Designing a minibinder for a helix-turn-helix protein

A binder for this site must cover nonpolar side chains while accommodating the acidic and basic groups scattered among them. The target is a helix-turn-helix domain-containing protein, and the binder is a 67-residue miniprotein that meets it with two helices.

Target sequence: MTEGFTIQLPKVTEKKLLARYDTMVQKAIEKALEDKELYKPMVRMAGLCRFLDVSTTTIVKWQKAGMPHMVIDGVTLYDKRKVAQWLQQFER

Starting binder: SLIELIRRRFRRQIRALRRIIRRRQGPEKAQLLLVYLRRRMEKAMEKMIEIIEEEEEEEEEEEEEEN

Structure prediction before any mutation:
């Protein structure tokens, strides 16, 4: 940490940092919108974990707490719309 | 701080996204998109914060070596 440079950054440097950050966010949004998984109404556990970005342990906990799911011929499926609705009750 | 600058930017981006989606979509689709996109944007923010923290650690190590 040099004296004046490490403690305080010039406005130009902050502008460059924000531009880099905005680019990262824009790329993340663009990639997400191209994801075919976004438009699939029904997913298995792995797909739900990717959609919500949570662990399988969390999904199991939520199932025990009443998160909607379906079991068809031994396969557990999740309706993303119903899951998203169920999650709304916990928004702060 | 630079981290707080990023967190403020993130909050503004989320508010803007929520407005746009709610205007363009039905309530169920808006909810689905917000859950999905918010998490992806949050991961981008966390990665940027990680980069800032790593750069600050490297600067501290360089100062110690100079002494």
């Amino acid at each position: 940490m040099t004296e004046g440079f490490t403690i305080q950054l010039p406005k130009v440097t902050e502008k460059k940092l924000l531009a880099r950050y905005d680019t990262m966010v824009q790329k993340a949004i663009e990639k997400a919108l191209e994801d075919k998984e976004l438009y699939k109404p029904m997913v298995r556990m792995a797909g739900l974990c990717r959609f919500l970005d949570v662990s399988t342990t969390t999904i199991v906990k939520w199932q025990k707490a009443g998160m909607p799911h379906m079991v068809i011929d031994g396969v557990t499926l999740y309706d993303k719309r119903k899951v998203a609705q169920w999650l709304q009750q916990f928004e702060r | 701080s630079l981290i707080e600058l990023i967190r403020r930017r993130f909050r503004r981006q989320i508010r803007a996204l929520r407005r746009i989606i709610r205007r363009r979509q039905g309530p169920e689709k808006a909810q689905l998109l917000l859950v999905y996109l918010r998490r992806r944007m949050e991961k981008a923010m966390e990665k940027m914060i990680e980069i800032i923290e790593e750069e600050e650690e490297e600067e501290e190590e360089e100062e110690e070596e100079e002494n």

Every structure and outcome here comes from computational prediction rather than experiment. Each trial makes substitutions in the parent, the best binder so far, and only an improvement is carried forward.

In helix 2, binder Arg40 touches target Ala32 and hydrogen-bonds to the backbone of target Arg50 and Phe51, while binder Glu55 grazes target Arg20. Is predicted binding diminished in the R40W/E55N variant? Yes, it is diminished. The tryptophan lies against target Ala28, Lys31 and Ala32, and the asparagine has no steady partner. Losing the backbone hydrogen bonds is a plausible cause, though neither substitution is tested alone.

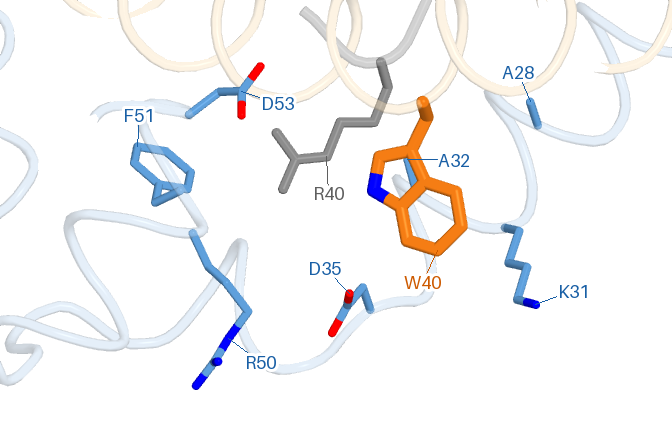
R40W near target Ala32, Arg50 and Phe51, with the old side chain gray, the new one orange and target residues blue. These views use one predicted model apiece and draw its polar contacts as dashes; the discussion ignores those that don't recur across predictions.

Binder Gln13, in helix 1, hydrogen-bonds to target Tyr21 and Asp22, and binder Met41, in helix 2, covers target Val25 and Ile29. Should we expect Q13V/M41K to boost binding? No, expect a steep decline. No reliable bound arrangement emerges, but valine cannot make those hydrogen bonds and lysine brings charge to a nonpolar patch, so either could be responsible.

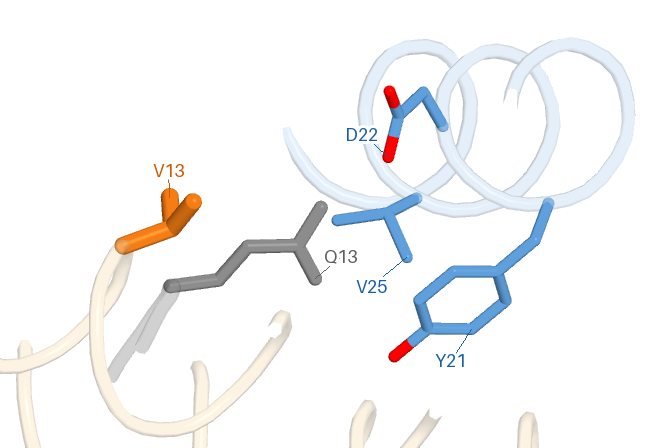
Q13V, laid onto the parent's pose, beside target Tyr21, Asp22 and Val25.

Binder Val35, in helix 2, just reaches target Leu52. Should V35L be considered a downgrade from the parent? No, it is predicted to be essentially a lateral move. Leucine meets target Leu52, Ala84 and Leu87, but the added contact brings no evident benefit.

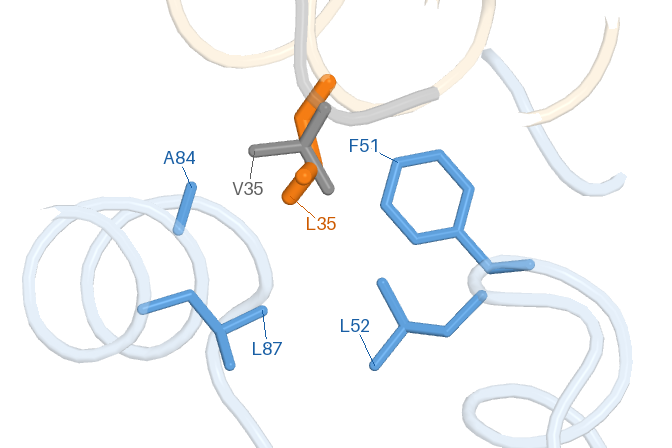
V35L among target Phe51, Leu52, Ala84 and Leu87.

Early in helix 2, binder Leu32 rests on target Phe51 and Lys80, and binder Leu33 on target Leu38. With L32P/L33W, is modelled binding tightened or loosened? Seemingly neither. Proline keeps the old partners and adds target Arg81, while tryptophan spreads across target Leu33, Leu38 and Tyr39. The wider coverage may offset proline's usual cost to a helix.

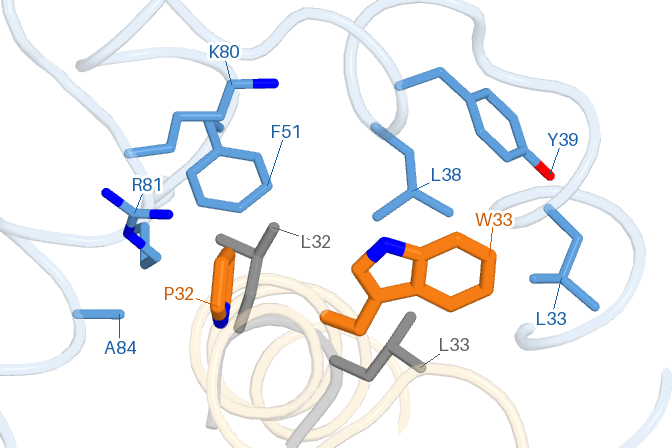
L32P/L33W facing target Leu38, Tyr39, Phe51 and Lys80.

Binder Ala44, in helix 2, sits against target Met24 and Val25. Is predicted binding diminished in the A44S variant? No, it is undiminished. Serine keeps the same neighbours, probably because it is small enough for the same space.

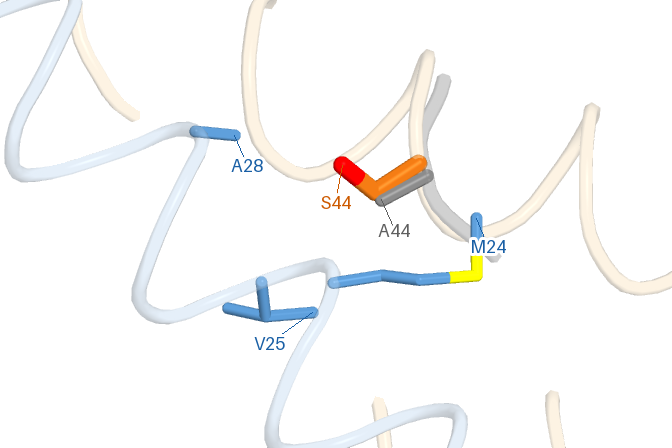
A44S beside target Met24, Val25 and Ala28.

Farther along helix 2, binder Ile52 leans on target Leu17. Should we expect I52T to boost binding? Yes, a large boost is predicted, and this variant becomes the parent. Threonine only brushes that leucine, while distant binder Lys29 and Leu32 gain contact with target Tyr39. The binder may settle differently with a smaller, more polar residue here, but the local contacts do not explain the gain.

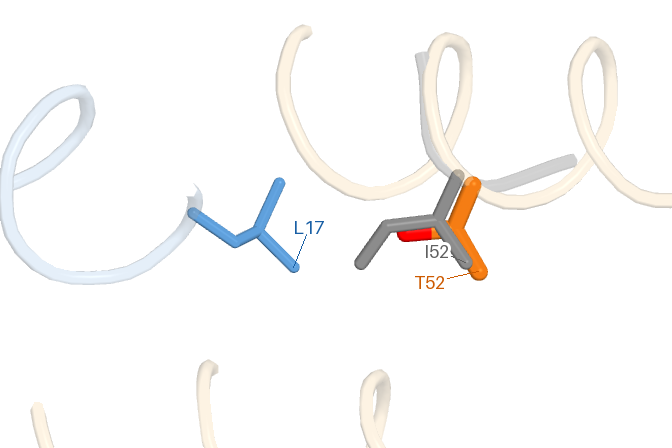
I52T near target Leu17, with the old binder laid onto the new pose.

In helix 2, binder Lys29 lies against target Tyr39, while binder Glu55 has no steady partner. We would like to know whether K29F/E55L is a downgrade from the parent. Yes, a severe downgrade is predicted. The leucine reaches target Val12, but the phenylalanine scarcely meets target Tyr39, and binder Leu32 loses that tyrosine too. Poorer packing there may contribute, though the substitutions cannot be separated.

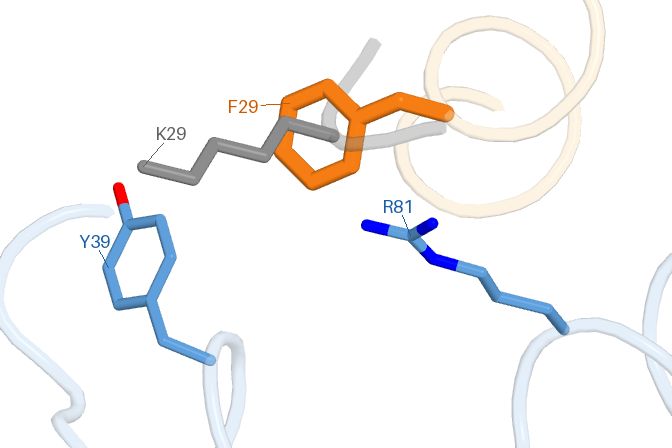
K29F beside target Tyr39 and Arg81.

Also in helix 2, binder Glu28 forms a salt bridge with target Arg81, and binder Tyr36 covers target Ala32, Leu38 and Phe51. With E28L/Y36E, is predicted binding tightened or loosened? Greatly loosened, by the look of it. The variant cannot be placed with confidence. Removing a salt bridge and putting a carboxylate against nonpolar groups are both plausible penalties.

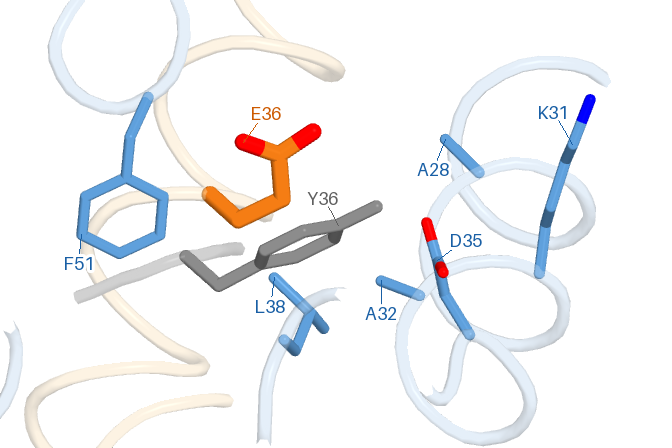
Y36E with target Ala32, Asp35, Leu38 and Phe51.

Binder Lys29 still contacts target Tyr39, whereas binder Glu59, late in helix 2, makes no lasting contact. Is predicted binding diminished in the K29R/E59V variant? No, it is enhanced, and both substitutions join I52T in the parent. Arginine stays against the tyrosine, and valine finds no partner. The flat guanidinium group may suit an aromatic ring, or removing a negative charge may help indirectly; neither can be credited alone.

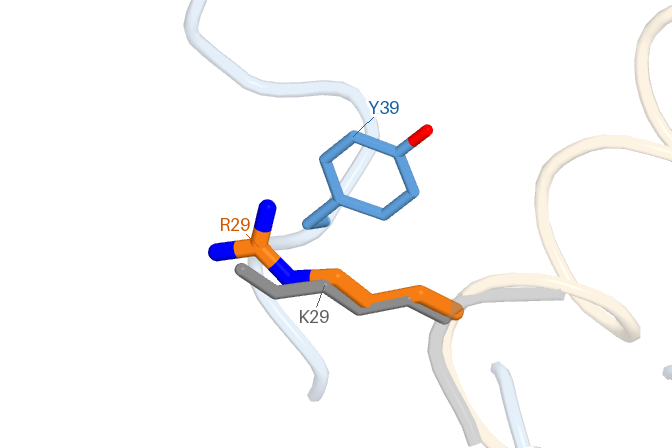
K29R beside target Tyr39.

Binder Leu33 now only skims target Ala32, Leu38 and Tyr39. Should we expect L33Y to boost binding? No, expect a sharp decline. Tyrosine settles against target Ala32 and Leu38, but binder Glu28 loses its salt bridge to target Arg81, and binder Gln31 leaves target Ala84. These shifts may be the cost. Bulk alone is a doubtful explanation, since an earlier parent tolerates tryptophan here alongside L32P.

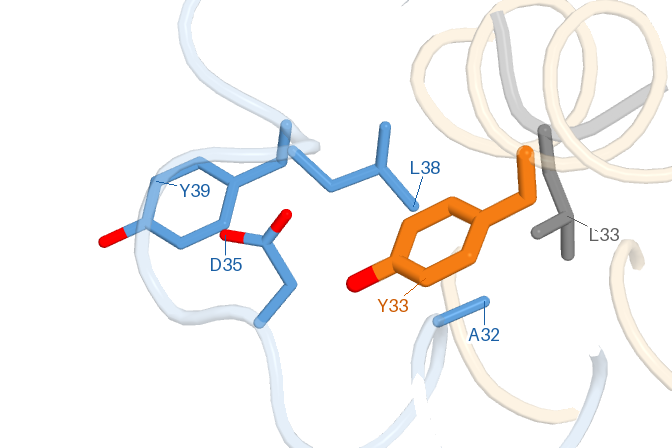
L33Y near target Ala32, Leu38 and Tyr39.

In helix 2, binder Gln31 touches target Ala84, and binder Met48 lies on target Leu17 and Tyr21. Should Q31L/M48H be considered a downgrade? Yes, a large one is predicted. Leucine adds target Gln85 and Gln88, while histidine adds target Arg20 and Met24, hydrogen-bonding to that arginine and to the backbone of target Leu17 and Tyr21. These gains do not explain the result. A polar ring may suit methionine's site poorly, or losses elsewhere, such as binder Leu37 leaving target Ala28, may matter more.

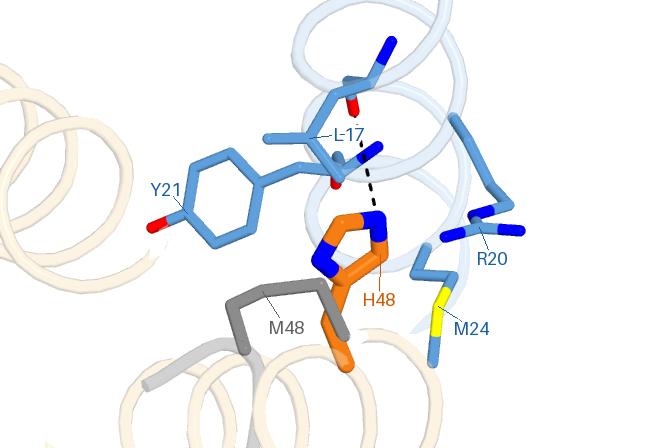
M48H among target Leu17, Arg20, Tyr21 and Met24.

Binder Met41 rests on target Val25, and binder Glu65, near the chain's end, has no steady partner. With M41L/E65P, is modelled binding tightened or loosened? Much loosened, it appears. Leucine still meets that valine and proline engages nothing, so the contacts offer little explanation. A branched side chain may fit less well than flexible methionine, but it is not tested alone.

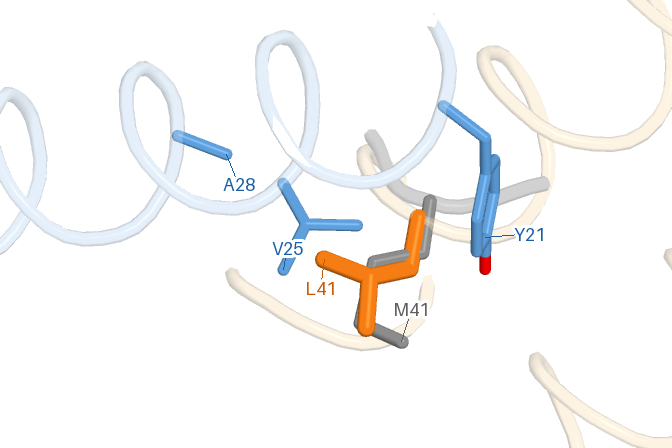
M41L beside target Tyr21, Val25 and Ala28.

Binder Arg40 now touches target Ala28 and Asp53 and still hydrogen-bonds to the backbone of target Arg50 and Phe51. Is predicted binding diminished in the R40V variant? Yes, greatly. Valine contacts target Ala28 and Ala32 but cannot supply those bonds. Tryptophan also loses them, which suggests that arginine's reach and hydrogen-bond donors matter more here than nonpolar packing.

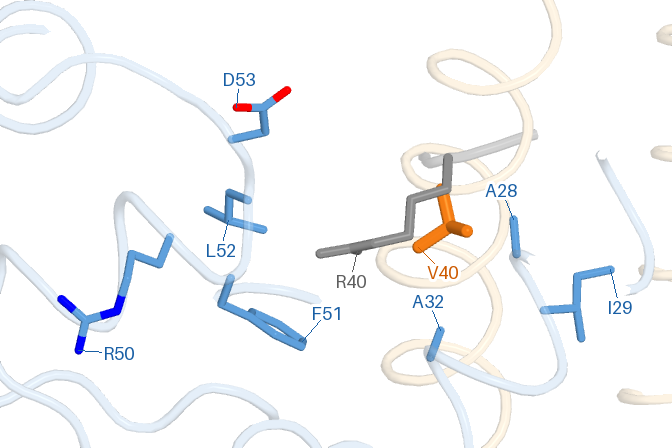
R40V near target Ala28, Ala32, Arg50, Phe51 and Asp53.

Binder Lys47, in helix 2, lies along target Met24, while binder Glu65 remains unpartnered. Should we expect K47F/E65P to boost binding? No, expect little change. Phenylalanine keeps target Met24 and adds target Arg20, and proline again makes no steady contact. Tolerance of E65P here points toward M41L as the cause of the earlier decline, without proving it.

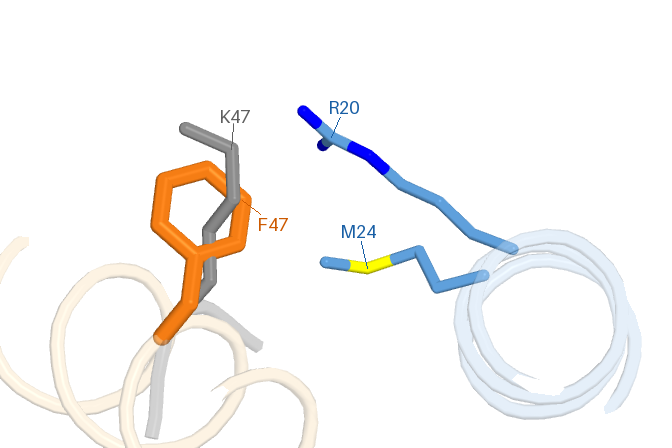
K47F beside target Arg20 and Met24.

Binder Leu2, in helix 1, touches target Glu14 and Leu17. Binder Lys43, in helix 2, forms a salt bridge with target Asp53 and hydrogen-bonds to its backbone. Would L2H/K43N count as a downgrade? No, the prediction is essentially a lateral move. Histidine keeps leucine's neighbours, and asparagine hydrogen-bonds to the aspartate's backbone and side chain, perhaps making up for the salt bridge.

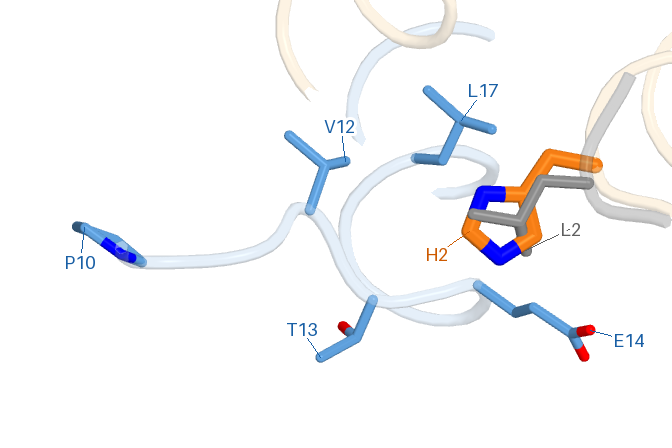
L2H near target Glu14 and Leu17.

Binder Met45, in helix 2, makes only glancing contact with target Tyr21. With M45R, is predicted binding tightened or loosened? Seemingly neither. Arginine is just as lightly engaged, so its charge can probably remain in water.

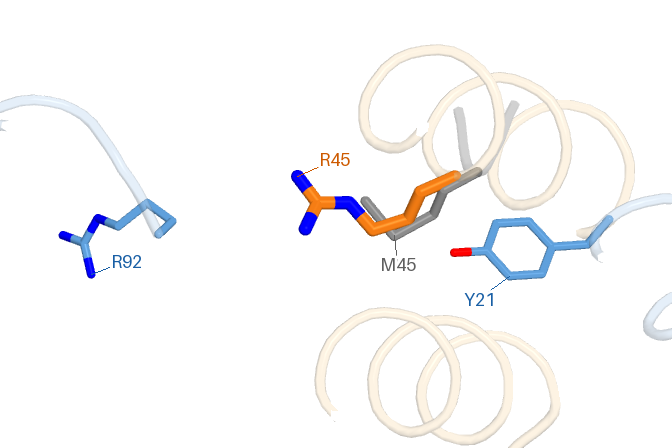
M45R with target Tyr21 and Arg92.

Binder Leu32 nestles among target Tyr39, Phe51, Lys80 and Arg81. Is predicted binding diminished in the L32E variant? Yes, severely. Glutamate forms salt bridges with target Lys80 and Arg81 but loses target Tyr39. Binder Glu28 gives up its own bridge, and binder Arg29 leaves the tyrosine and lies near the like charge of target Arg81. The new ion pairs probably fail to repay this disruption and the cost of placing charge against target Phe51.

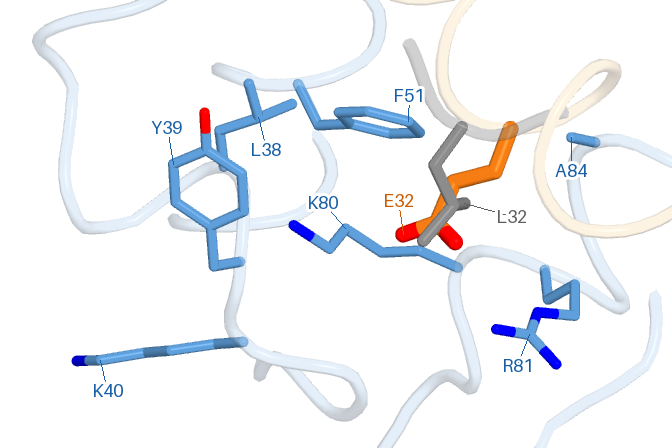
L32E among target Tyr39, Phe51, Lys80 and Arg81.

The best design is K29R/I52T/E59V, which has a confidently modelled interface and is predicted to bind far better than the starting binder.

Final sequence: SLIELIRRRFRRQIRALRRIIRRRQGPERAQLLLVYLRRRMEKAMEKMIEITEEEEEEVEEEEEEEN

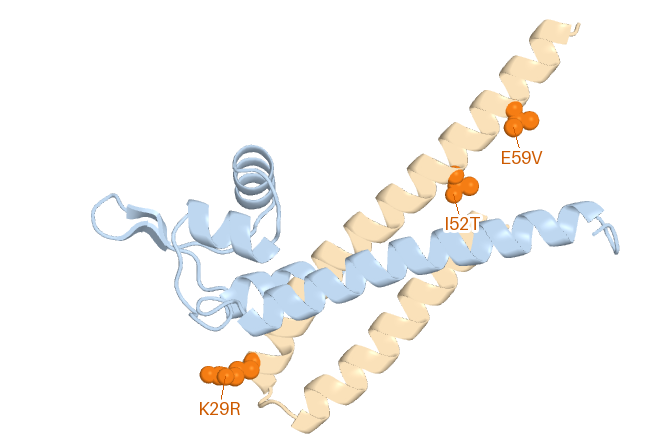
The final complex, with the target pale blue, the binder pale orange and the K29R/I52T/E59V side chains as orange spheres.

The predictions favor a binder whose helix 2 combines nonpolar packing with well-placed polar groups. The clearest preferences are for arginine at binder position 40, reaching the backbone of target Arg50 and Phe51, and an uncharged residue such as leucine at 32, against target Phe51. They also favor threonine over isoleucine at binder position 52 and leucine over tyrosine at 33, for less obvious reasons.

Paired substitutions give weaker support for binder Arg29 against target Tyr39, binder Glu28 opposite target Arg81, and binder Tyr36, Met41 and Met48 over the nonpolar surface. In helix 1, binder Arg9 and Gln13 supply polar partners for target Asp22, though the arginine is untested. Binder positions 2, 35, 43, 44, 45 and 47 accept the replacements tried without gain. The predictions argue against putting charge on the nonpolar patches, giving up the backbone hydrogen bonds of binder Arg40, or assuming that extra contacts make a better binder.